# Antibody edits against an HTH cro/C1-type domain-containing protein from Bacillota

The target is an HTH cro/C1-type domain-containing protein from Bacillota; the sequence may be one domain of it.

Target sequence: MIKKNTDIRKAAKDSGVFLWEIADKLGVSEPTVNRYLRKEMSDNQKAKFFAAIEQVKLEHQAETAND

The binder is an antibody Fv, its heavy chain marked H: and its light chain L:, each numbered sequentially from its first residue.

Starting design, the first reference: VH: QVQLPESGPRLVKPSETLSLTCSVSGESVITDNIAWTWIRQHPGKGLEWIGNIDNEGITNYSPSLKTRLTISIDTSKNQFYLRLNSATAADTAVYYCARAFYLKFSSGNTYYVIQVWGQGTTVTVSS VL: DIVMTQSPLSLPVTPGEPASISCRSSQSLVDSDDSGLLDWYLQKPGQSPQLLIYLNDIRSSGVPDRFSGSGSGTYFTLKISRVEAEDVGVYYCMQSLQLPLTFGQGTKVEIK

Backbone model:
Amino acid sequence: MIKKNTDIRKAAKDSGVFLWEIADKLGVSEPTVNRYLRKEMSDNQKAKFFAAIEQVKLEHQAETAND
Amino acid sequence: QVQLPESGPRLVKPSETLSLTCSVSGESVITDNIAWTWIRQHPGKGLEWIGNIDNEGITNYSPSLKTRLTISIDTSKNQFYLRLNSATAADTAVYYCARAFYLKFSSGNTYYVIQVWGQGTTVTVSS
Amino acid sequence: DIVMTQSPLSLPVTPGEPASISCRSSQSLVDSDDSGLLDWYLQKPGQSPQLLIYLNDIRSSGVPDRFSGSGSGTYFTLKISRVEAEDVGVYYCMQSLQLPLTFGQGTKVEIK
């Protein structure tokens, strides 16, 4: 019942970043992202997820500026 | 889109203070997990990290510059600043402001990645 | 301070051929498992540096898949599988394990 990786889930939600966008940055499938999120990840694995979220956030800002 | 134009005097006399401004557009300087960063590049040489300031005003300075260095932030102008006292010819460089994303590890270490760089401004320290 | 040493410092290349740049650190950059806290930047002629690879092996947005990073511990490699004319510039590694952040000396890649 307790969700794992709540820090990553919150960061993605607060940034408006979907799991499939994270999957795209990491070069994996969305089901693979869901699988990773079921167990508390190490600092290094979390860093890759947080950095992926940040990259997507920057891309969203660039898209908004061009629209 | 985040943009980081640097501005300030291009010529500084020895012993004077080198002062630069980075004007941040496209996001707030108080954005979480961003360390606003200064980096310089000496003529014909590589890159040197100078220091940073985060959204809470906490600063980190290169040990080699720490005694002369102040980095500050003005949230109302959405700008951050570099002040380097007692300038010498060795401070002649291209100065970049930059946006670094950071994460604090449970080990106590902090990871930084520099995602966006300004265009750079050349500062010459000469009589 | 962690010293970063790049090799080679000058790398003339023929377009279409592979290129490889190494980066050594004076201490391990692995904070946990096998990933290194090491990033690669490219400074094209007349431009600011741009992020190329972060966390050892993740390409930044818009970076072509001909670029790849690998390594662990104290030894890291950036590879370009087939060099193109637009790949010329100075490549820098940077460690992000501890402050002060430190860069390698740079590797100038140019068409011969």
């Amino acid at each position: 019942m307790i969700k794992k990786n709540t820090d990553i889930r919150k960061a993605a939600k607060d940034s408006g970043v979907f799991l499939w966008e994270i999957a795209d940055k990491l070069g994996v499938s969305e089901p693979t992202v869901n699988r990773y999120l079921r167990k508390e990840m190490s600092d290094n694995q979390k860093a890759k997820f947080f950095a992926a979220i940040e990259q997507v956030k920057l891309e969203h800002q660039a898209e908004t500026a061009n629209d | 889109q985040v943009q980081l134009p640097e501005s300030g005097p291009r010529l500084v006399k020895p012993s004077e203070t080198l002062s630069l401004t980075c004007s941040v557009s496209g996001e707030s300087v108080i954005t979480d997990n961003i360390a606003w960063t200064w980096i310089r590049q000496h003529p014909g040489k590589g890159l040197e990290w100078i220091g940073n300031i985060d959204n809470e005003g906490i600063t980190n300075y290169s040990p080699s510059l720490k005694t002369r260095l102040t980095i500050s932030i003005d949230t109302s102008k959405n700008q951050f600043y570099l002040r380097l006292n007692s300038a010498t010819a060795a401070d002649t460089a291209v100065y970049y402001c930059a946006r670094a994303f950071y994460l604090k590890f449970s080990s106590g270490n902090t990871y930084y990645v520099i995602q966006v760089w300004g265009q750079g401004t050349t500062v010459t320290v000469s009589s | 301070d962690i010293v970063m040493t790049q090799s080679p410092l000058s790398l003339p290349v023929t377009p279409g051929e592979p290129a490889s740049i190494s980066c050594r650190s004076s201490q391990s950059l692995v904070d946990s498992d096998d990933s290194g806290l090491l990033d690669w930047y490219l400074q094209k002629p007349g431009q600011s540096p741009q992020l190329l690879i972060y966390l050892n092996d993740i390409r930044s947005s818009g970076v072509p898949d001909r670029f790849s990073g690998s390594g662990s511990g104290t030894y890291f490699t950036l590879k370009i599988s087939r060099v193109e004319a637009e790949d010329v510039g100075v490549y820098y590694c940077m460690q992000s394990l501890q402050l002060p952040l430190t860069f390698g000396q740079g590797t100038k890649v140019e068409i011969k």

Structures and outcomes alike are computed, not measured: each effect reported here rests on an interface score from a structure prediction model.

## H:Glu27→Ala, H:Phe101→Trp, H:Phe105→Trp and H:Ser107→Glu

These four edits together on the target: probable impairment, and a large one. In the reference, H:Phe101 and H:Phe105 lie in CDR-H3. The first rests against the target's Phe50, Ala51 and Glu54, the second against its Asp43 and Ala47. H:Glu27, in CDR-H1, only grazes the target's Gln61, and H:Ser107 only grazes Asp43. The variant's modelled pose is too uncertain to show what replaces these contacts. One plausible contributor is H:Glu107, which would bring a negative charge towards the target's Asp43, but the step cannot separate the four edits. The reference stands.

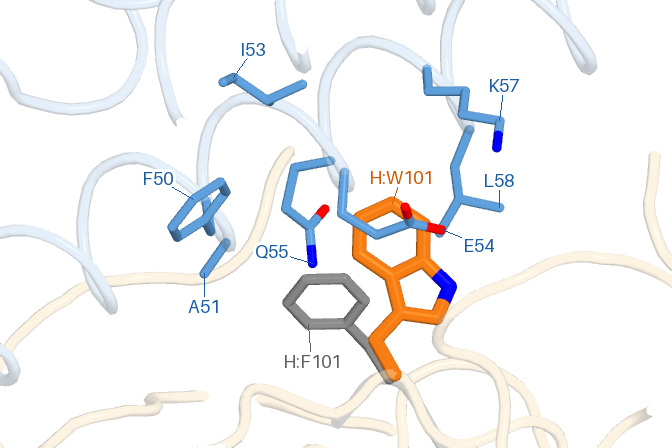
H:Phe101→Trp laid onto the earlier design's pose, with the old side chain in gray, the new one in orange and target residues including Phe50, Ala51, Glu54 and Leu58 in blue. The close-ups each come from a single predicted structure, whose polar contacts are dashed; the description keeps to bonds found in a majority of the models.

## H:Arg99→Trp

The H:Arg99→Trp variant is likely to bind the target less avidly than the reference. H:Arg99, in CDR-H3, forms a salt bridge with the target's Glu54 and lies along Leu58, although it also sits near the positive charge of Lys57. The new contacts cannot be read with confidence. Tryptophan is large and could still cover a leucine, but it has no charge to offer Glu54, which probably accounts for at least part of the loss. The arginine stays.

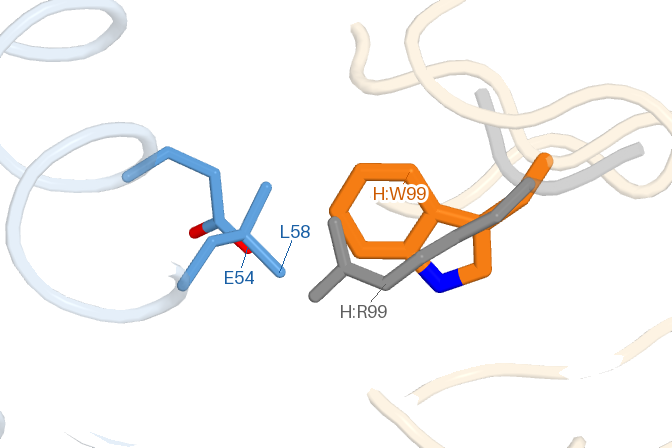
H:Arg99→Trp beside the target's Glu54 and Leu58.

## H:Phe101→Leu and H:Ser106→Tyr

The complex between the target and the variant carrying H:Phe101→Leu and H:Ser106→Tyr is predicted to bind less tightly than the reference. Before the edits, H:Phe101 covers the target's Phe50, Ala51 and Glu54, while H:Ser106 hydrogen-bonds to Asp43 through both its backbone and its side chain. The model does not settle where the new residues go. Leucine is greasy but not aromatic, and tyrosine is much bulkier than serine, so either edit could be costly; made together, they share the blame. Neither is kept.

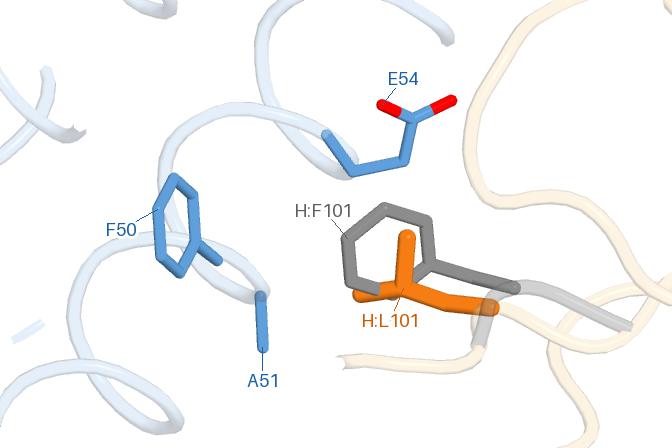
H:Phe101→Leu beside the target's Phe50, Ala51 and Glu54.

## H:Gly26→Gln and H:Glu27→His

The effect of H:Gly26→Gln and H:Glu27→His on binding is predicted to be detrimental. Both residues belong to CDR-H1, at the edge of the interface, where each makes only marginal contact with the target's Gln61. The variant's own contacts are unclear. So little is at stake here in the reference that the contacts do not explain the loss, and the step cannot say which edit matters more. The reference is unchanged.

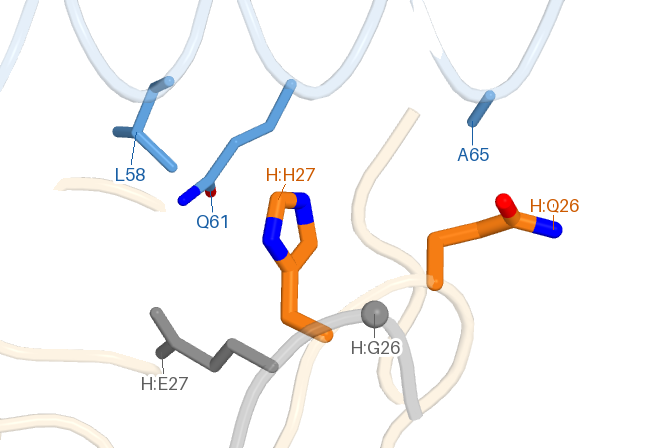
H:Gly26→Gln and H:Glu27→His near the target's Leu58, Gln61 and Ala65.

## H:Phe101→Glu

H:Phe101→Glu on the target: probable impairment. This edit stands alone, at the CDR-H3 position that lies against the target's Phe50, Ala51 and Glu54. How the glutamate settles is not reliably modelled, but the chemistry is suggestive: it swaps an aromatic ring for a negative charge, beside a nonpolar patch and near the target's own Glu54. The phenylalanine remains in the reference.

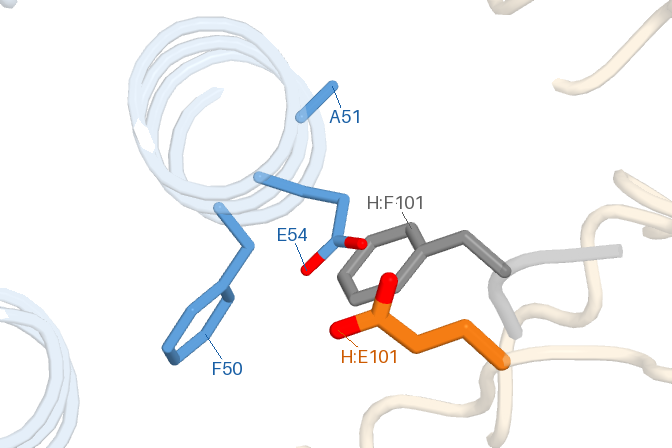
H:Phe101→Glu beside the target's Phe50, Ala51 and Glu54.

## H:Tyr102→Ser, H:Phe105→Leu, L:Leu37→Tyr and L:Ile58→Val

The variant with H:Tyr102→Ser, H:Phe105→Leu, L:Leu37→Tyr and L:Ile58→Val is likely to bind the target more avidly than the reference. H:102 has no lasting contact with the target before or after. H:Leu105 still touches Asp43 but gives up Ala47, which H:Tyr111 now covers. In CDR-L2, L:Val58 keeps its predecessor's contact with Lys48.

The clearest gain is in CDR-L1. L:Leu37 does not engage the target, whereas L:Tyr37 lies against Asn44 and its side chain hydrogen-bonds to that residue's backbone. L:Ser35 also gains a hydrogen bond to Asn44, and the backbone of H:Ser107 gains one to Asp43. The added polar contacts may well help, though no single edit can claim the result. All four are carried forward in the new reference.

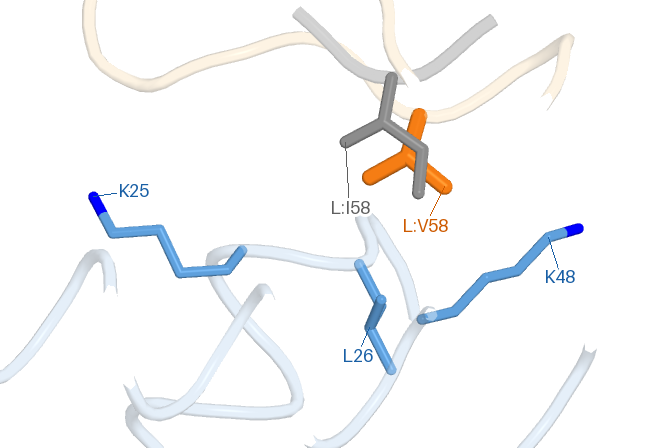
L:Ile58→Val near the target's Lys25, Leu26 and Lys48.

## H:Arg99→Lys and L:Tyr37→Phe

The complex between the target and the H:Arg99→Lys, L:Tyr37→Phe variant is predicted to bind far less tightly than the reference. H:Arg99 pairs with the target's Glu54 and covers Leu58; L:Tyr37 touches Asn44 and hydrogen-bonds to its backbone. The altered interface is not modelled reliably. Lysine preserves the positive charge, but phenylalanine lacks the hydroxyl that tyrosine uses for its hydrogen bond. That missing group may contribute, but the two edits are not separated. Both are dropped.

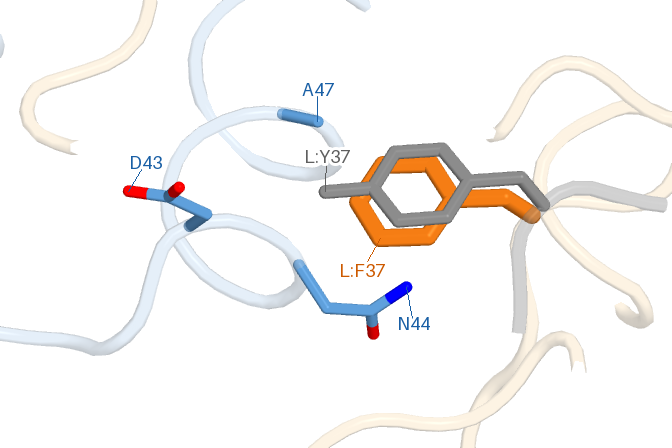
L:Tyr37→Phe near the target's Asp43, Asn44 and Ala47.

## H:Leu103→Phe, H:Ser107→Lys, L:Ser35→Met and L:Ser61→Thr

The effect of H:Leu103→Phe, H:Ser107→Lys, L:Ser35→Met and L:Ser61→Thr on binding is predicted to be detrimental. H:Leu103 fills space against the target's Ala47 and Phe50, and the backbone of H:Ser107 hydrogen-bonds to Asp43. On the light chain, L:Ser35 hydrogen-bonds to Asn44 and Lys48, and L:Ser61 to Lys25, Gln55 and Glu59. None of the replacements has a dependable modelled position. Methionine cannot replace the hydrogen bonds of L:Ser35's hydroxyl, a possible cost among four entangled edits. The reference holds.

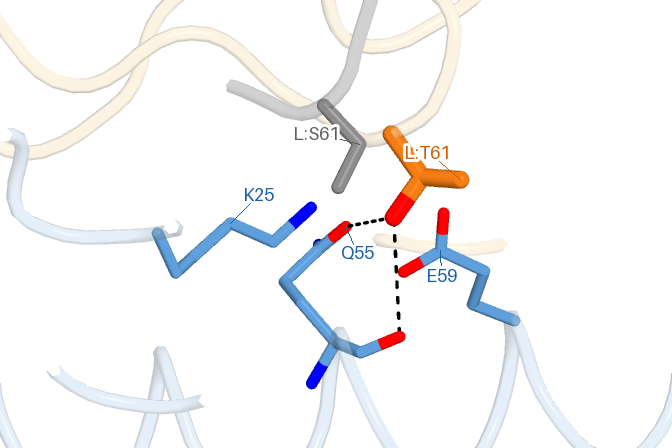
L:Ser61→Thr near the target's Lys25, Gln55 and Glu59.

## H:Leu103→His, H:Gln115→Tyr, L:Gly36→Thr and L:Tyr54→Leu

H:Leu103→His, H:Gln115→Tyr, L:Gly36→Thr and L:Tyr54→Leu on the target: probable impairment, again a large one. The reference has H:Leu103 against Ala47 and Phe50, H:Gln115 against Leu58, and L:Tyr54 against Ala51 and Gln55, while the backbone of L:Gly36 hydrogen-bonds to Asn44. The variant's contacts are too uncertain to compare. Histidine is more polar than leucine and so probably suits the nonpolar surface less well, but any of the four could be responsible. None is adopted.

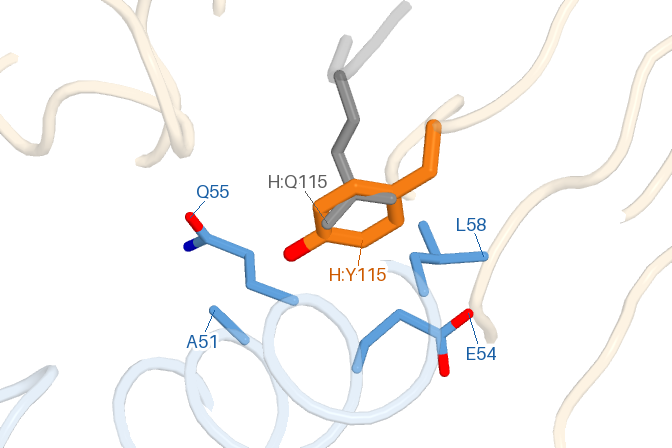
H:Gln115→Tyr near the target's Ala51, Glu54, Gln55 and Leu58.

## H:Gln115→Met

The H:Gln115→Met variant is likely to bind the target far more avidly than the reference. H:Gln115, late in CDR-H3, touches only the target's Leu58. Methionine keeps that contact and extends over Ala51, Glu54 and Gln55. The pose also moves H:Glu27 away from the like charge of Glu54. A flexible, nonpolar side chain probably suits this largely greasy spot better than a polar amide. As the only edit in the step, it earns the predicted gain, and H:Met115 joins the reference.

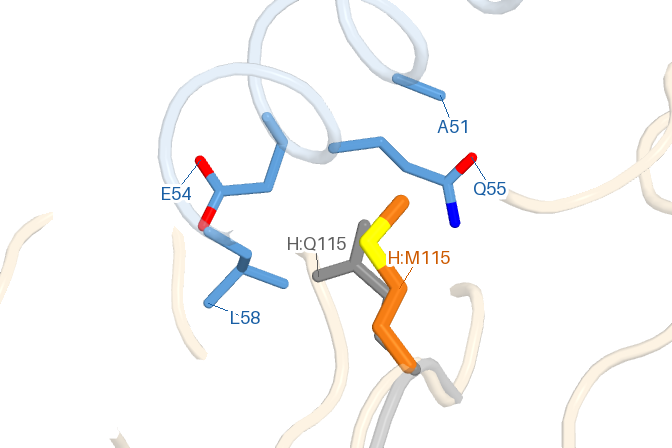
H:Gln115→Met near the target's Ala51, Glu54, Gln55 and Leu58.

## L:Ser60→Gly

The complex between the target and the L:Ser60→Gly variant is predicted to bind about as tightly as the reference. L:Ser60, in CDR-L2, hydrogen-bonds to the target's Gln55. Glycine has no side chain to do so and keeps only a marginal contact. In the new pose, however, L:Tyr54 hydrogen-bonds to the same glutamine, which may offset the loss. With no predicted gain, the serine stays.

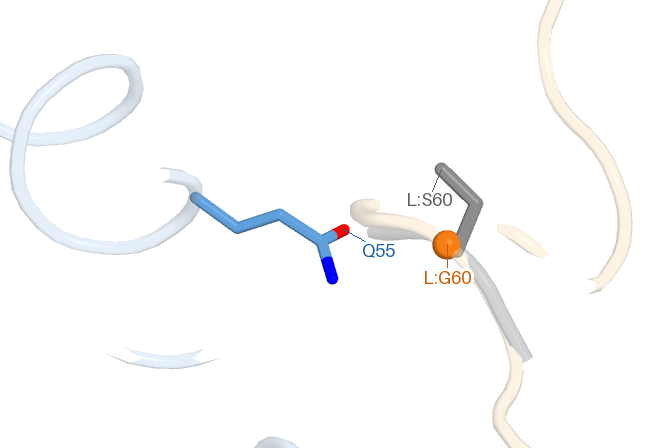
L:Ser60→Gly beside the target's Gln55.

## L:Asp34→Leu and L:Ser60→Tyr

The effect of L:Asp34→Leu and L:Ser60→Tyr on binding is predicted to be detrimental. L:Asp34, in CDR-L1, hydrogen-bonds to the target's Ser42 and touches Asn44; L:Leu34 does neither. L:Tyr60 trades the serine's hydrogen bond to Gln55 for surface contact, and L:Tyr54 again gains a hydrogen bond there. Losing the polar aspartate is a likely cost, since leucine cannot hydrogen-bond through its side chain, but the added bulk at L:60 is not ruled out. The reference keeps both original residues.

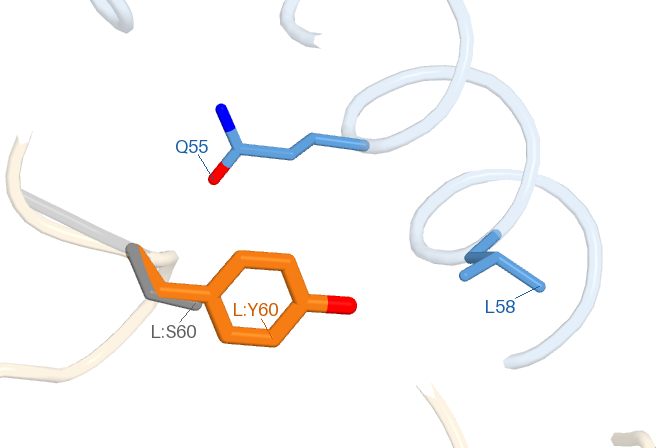
L:Ser60→Tyr near the target's Gln55 and Leu58.

## H:Ser107→Ala

H:Ser107→Ala on the target: probable wash. In the reference, H:Ser107 hydrogen-bonds to the target's Asp43 through both backbone and side chain. Alanine loses the hydroxyl and its bond, but the backbone bond survives. The side chain's share therefore appears to be worth little in the prediction. The serine is retained.

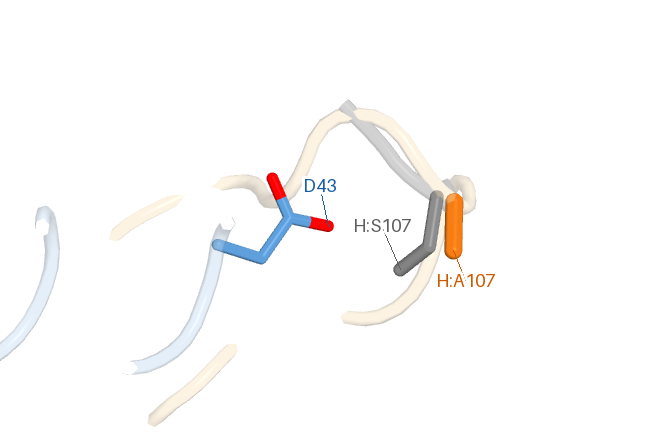
H:Ser107→Ala beside the target's Asp43.

## L:Asp31→Arg and L:Leu97→Ile

The variant with L:Asp31→Arg and L:Leu97→Ile is likely to bind the target more avidly than the reference. Neither position, one in CDR-L1 and the other in CDR-L3, has a lasting contact with the target before or after. Nearby, the backbone of L:Gly36 hydrogen-bonds to Asn44, and L:Ser61 settles against Lys25 and Gln55 while losing a hydrogen bond to Gln55. These small shifts do not clearly explain the gain, nor can it be divided between the edits. Both enter the reference.

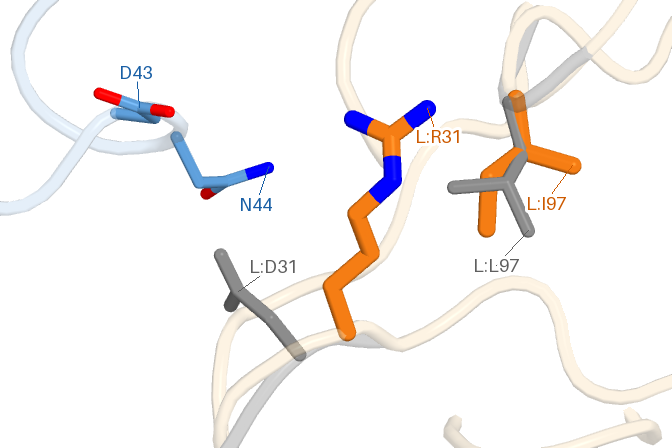
L:Asp31→Arg and L:Leu97→Ile, with the target's Asp43 and Asn44.

## H:Phe101→Trp

The complex between the target and the H:Phe101→Trp variant is predicted to bind far less tightly than the reference. Here the tryptophan is tested alone, and its pose is clear: it touches the same Phe50, Ala51 and Glu54 as phenylalanine. Elsewhere, H:Arg99 loses its contact with Leu58, and the backbone of L:Gly36 loses its hydrogen bond to Asn44. The larger ring may disturb its surroundings, though the contacts alone hardly account for so large a drop. The phenylalanine stays.

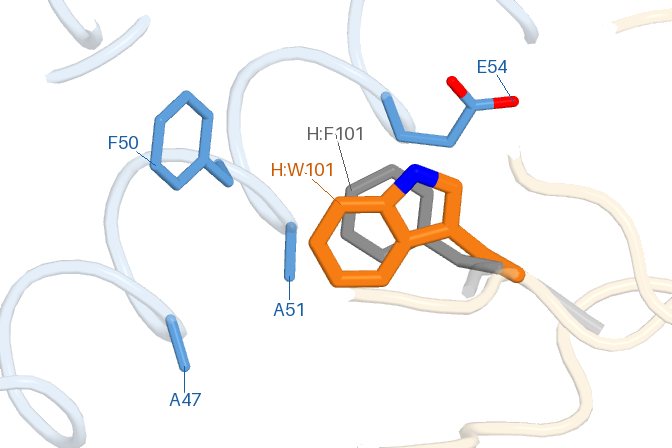
H:Phe101→Trp near the target's Ala47, Phe50, Ala51 and Glu54.

## H:Phe101→Asn

The effect of H:Phe101→Asn on binding is predicted to be detrimental. Asparagine keeps contact with the target's Glu54 but abandons Phe50 and Ala51. H:Arg99 again slips off Leu58, and H:Glu27 returns to the neighbourhood of the like-charged Glu54. A small polar side chain probably cannot replace the phenylalanine's nonpolar cover. The reference is unchanged.

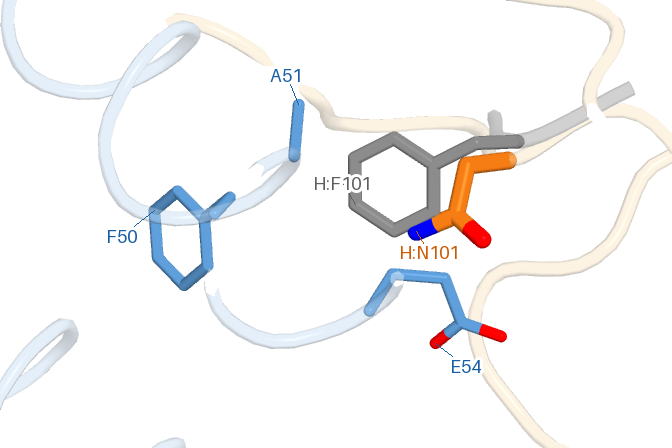
H:Phe101→Asn near the target's Phe50, Ala51 and Glu54.

## H:Arg99→Ser and H:Leu105→Tyr

H:Arg99→Ser and H:Leu105→Tyr on the target: probable impairment, and a large one. H:Ser99 makes no lasting contact, so the salt bridge to Glu54 and the cover over Leu58 both vanish. H:Tyr105 touches Ala47 as well as Asp43, and L:Asp33 gains contact with Asn44, but H:Ser106 and H:Ser107 lose their hydrogen bonds to Asp43. Serine's lack of charge probably matters, though the pair cannot be untangled. Neither edit is kept.

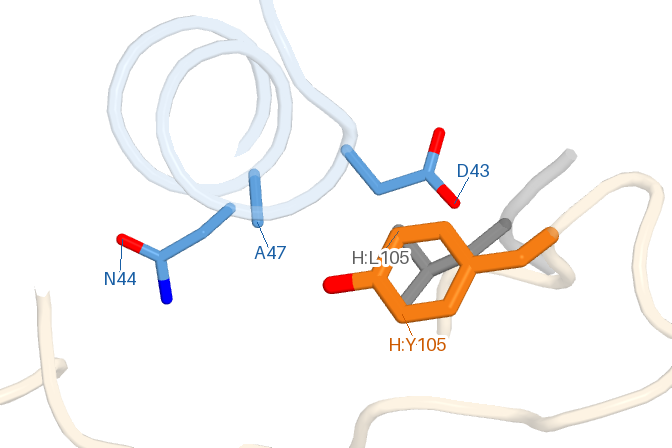
H:Leu105→Tyr near the target's Asp43, Asn44 and Ala47.

## The overall best design

The best design is the reference that gained L:Asp31→Arg and L:Leu97→Ile. It also carries H:Tyr102→Ser, H:Phe105→Leu, H:Gln115→Met, L:Leu37→Tyr and L:Ile58→Val, and is predicted to bind far more tightly than the starting design.

Final design: VH: QVQLPESGPRLVKPSETLSLTCSVSGESVITDNIAWTWIRQHPGKGLEWIGNIDNEGITNYSPSLKTRLTISIDTSKNQFYLRLNSATAADTAVYYCARAFSLKLSSGNTYYVIMVWGQGTTVTVSS VL: DIVMTQSPLSLPVTPGEPASISCRSSQSLVRSDDSGYLDWYLQKPGQSPQLLIYLNDVRSSGVPDRFSGSGSGTYFTLKISRVEAEDVGVYYCMQSIQLPLTFGQGTKVEIK

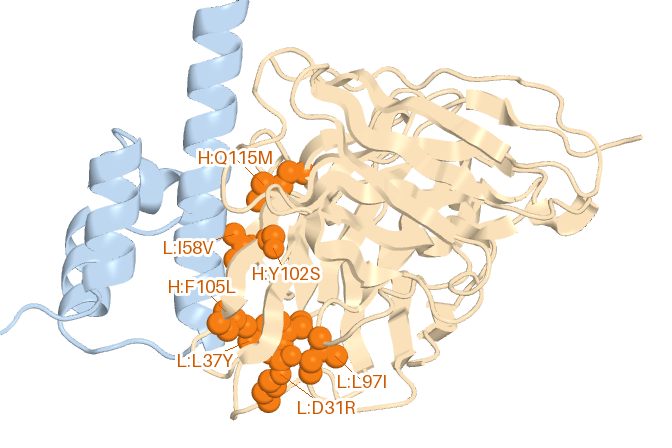
The whole final complex, with the target in pale blue, the binder in pale orange and the side chains that differ from the start as orange spheres.

## What this target wants from a binder

The predictions favor a CDR-H3 that presents a nonpolar surface flanked by well-placed polar contacts. At H:101 they favor phenylalanine: tryptophan, asparagine and glutamate each look worse alone, and leucine does in a pair. Being aromatic or nonpolar is not enough. At H:115, methionine is the clearest single improvement, reaching Ala51, Glu54, Gln55 and Leu58. Tyrosine there appears only in an unfavorable group.

At H:99, arginine answers Glu54 and covers Leu58. Tryptophan looks worse alone; lysine and serine do so only alongside other edits. Leucine at H:103 covers Ala47 and Phe50, and its replacements, phenylalanine and histidine, appear only in unfavorable groups.

Around Asp43, the backbones of H:106 and H:107 supply hydrogen bonds. Alanine is tolerated at H:107, so the serine hydroxyl is not essential there. The bulkier or charged replacements at these two positions occur only in losing combinations.

On the light chain, the predictions favor small or polar groups facing Asn44, Lys48 and Gln55: serine at L:35, glycine at L:36, aspartate at L:57 for its salt bridge to Lys48, and serine at L:61. Tyrosine at L:37 arrives with a favorable group, but the final pose shows it only touching Asn44, without the earlier hydrogen bond. L:60 is forgiving, at least towards glycine.

The main things to avoid are losing the positive charge opposite Glu54 and replacing the phenylalanine at H:101. Caution also suits L:31 and L:97, where a predicted gain comes without contacts to explain it.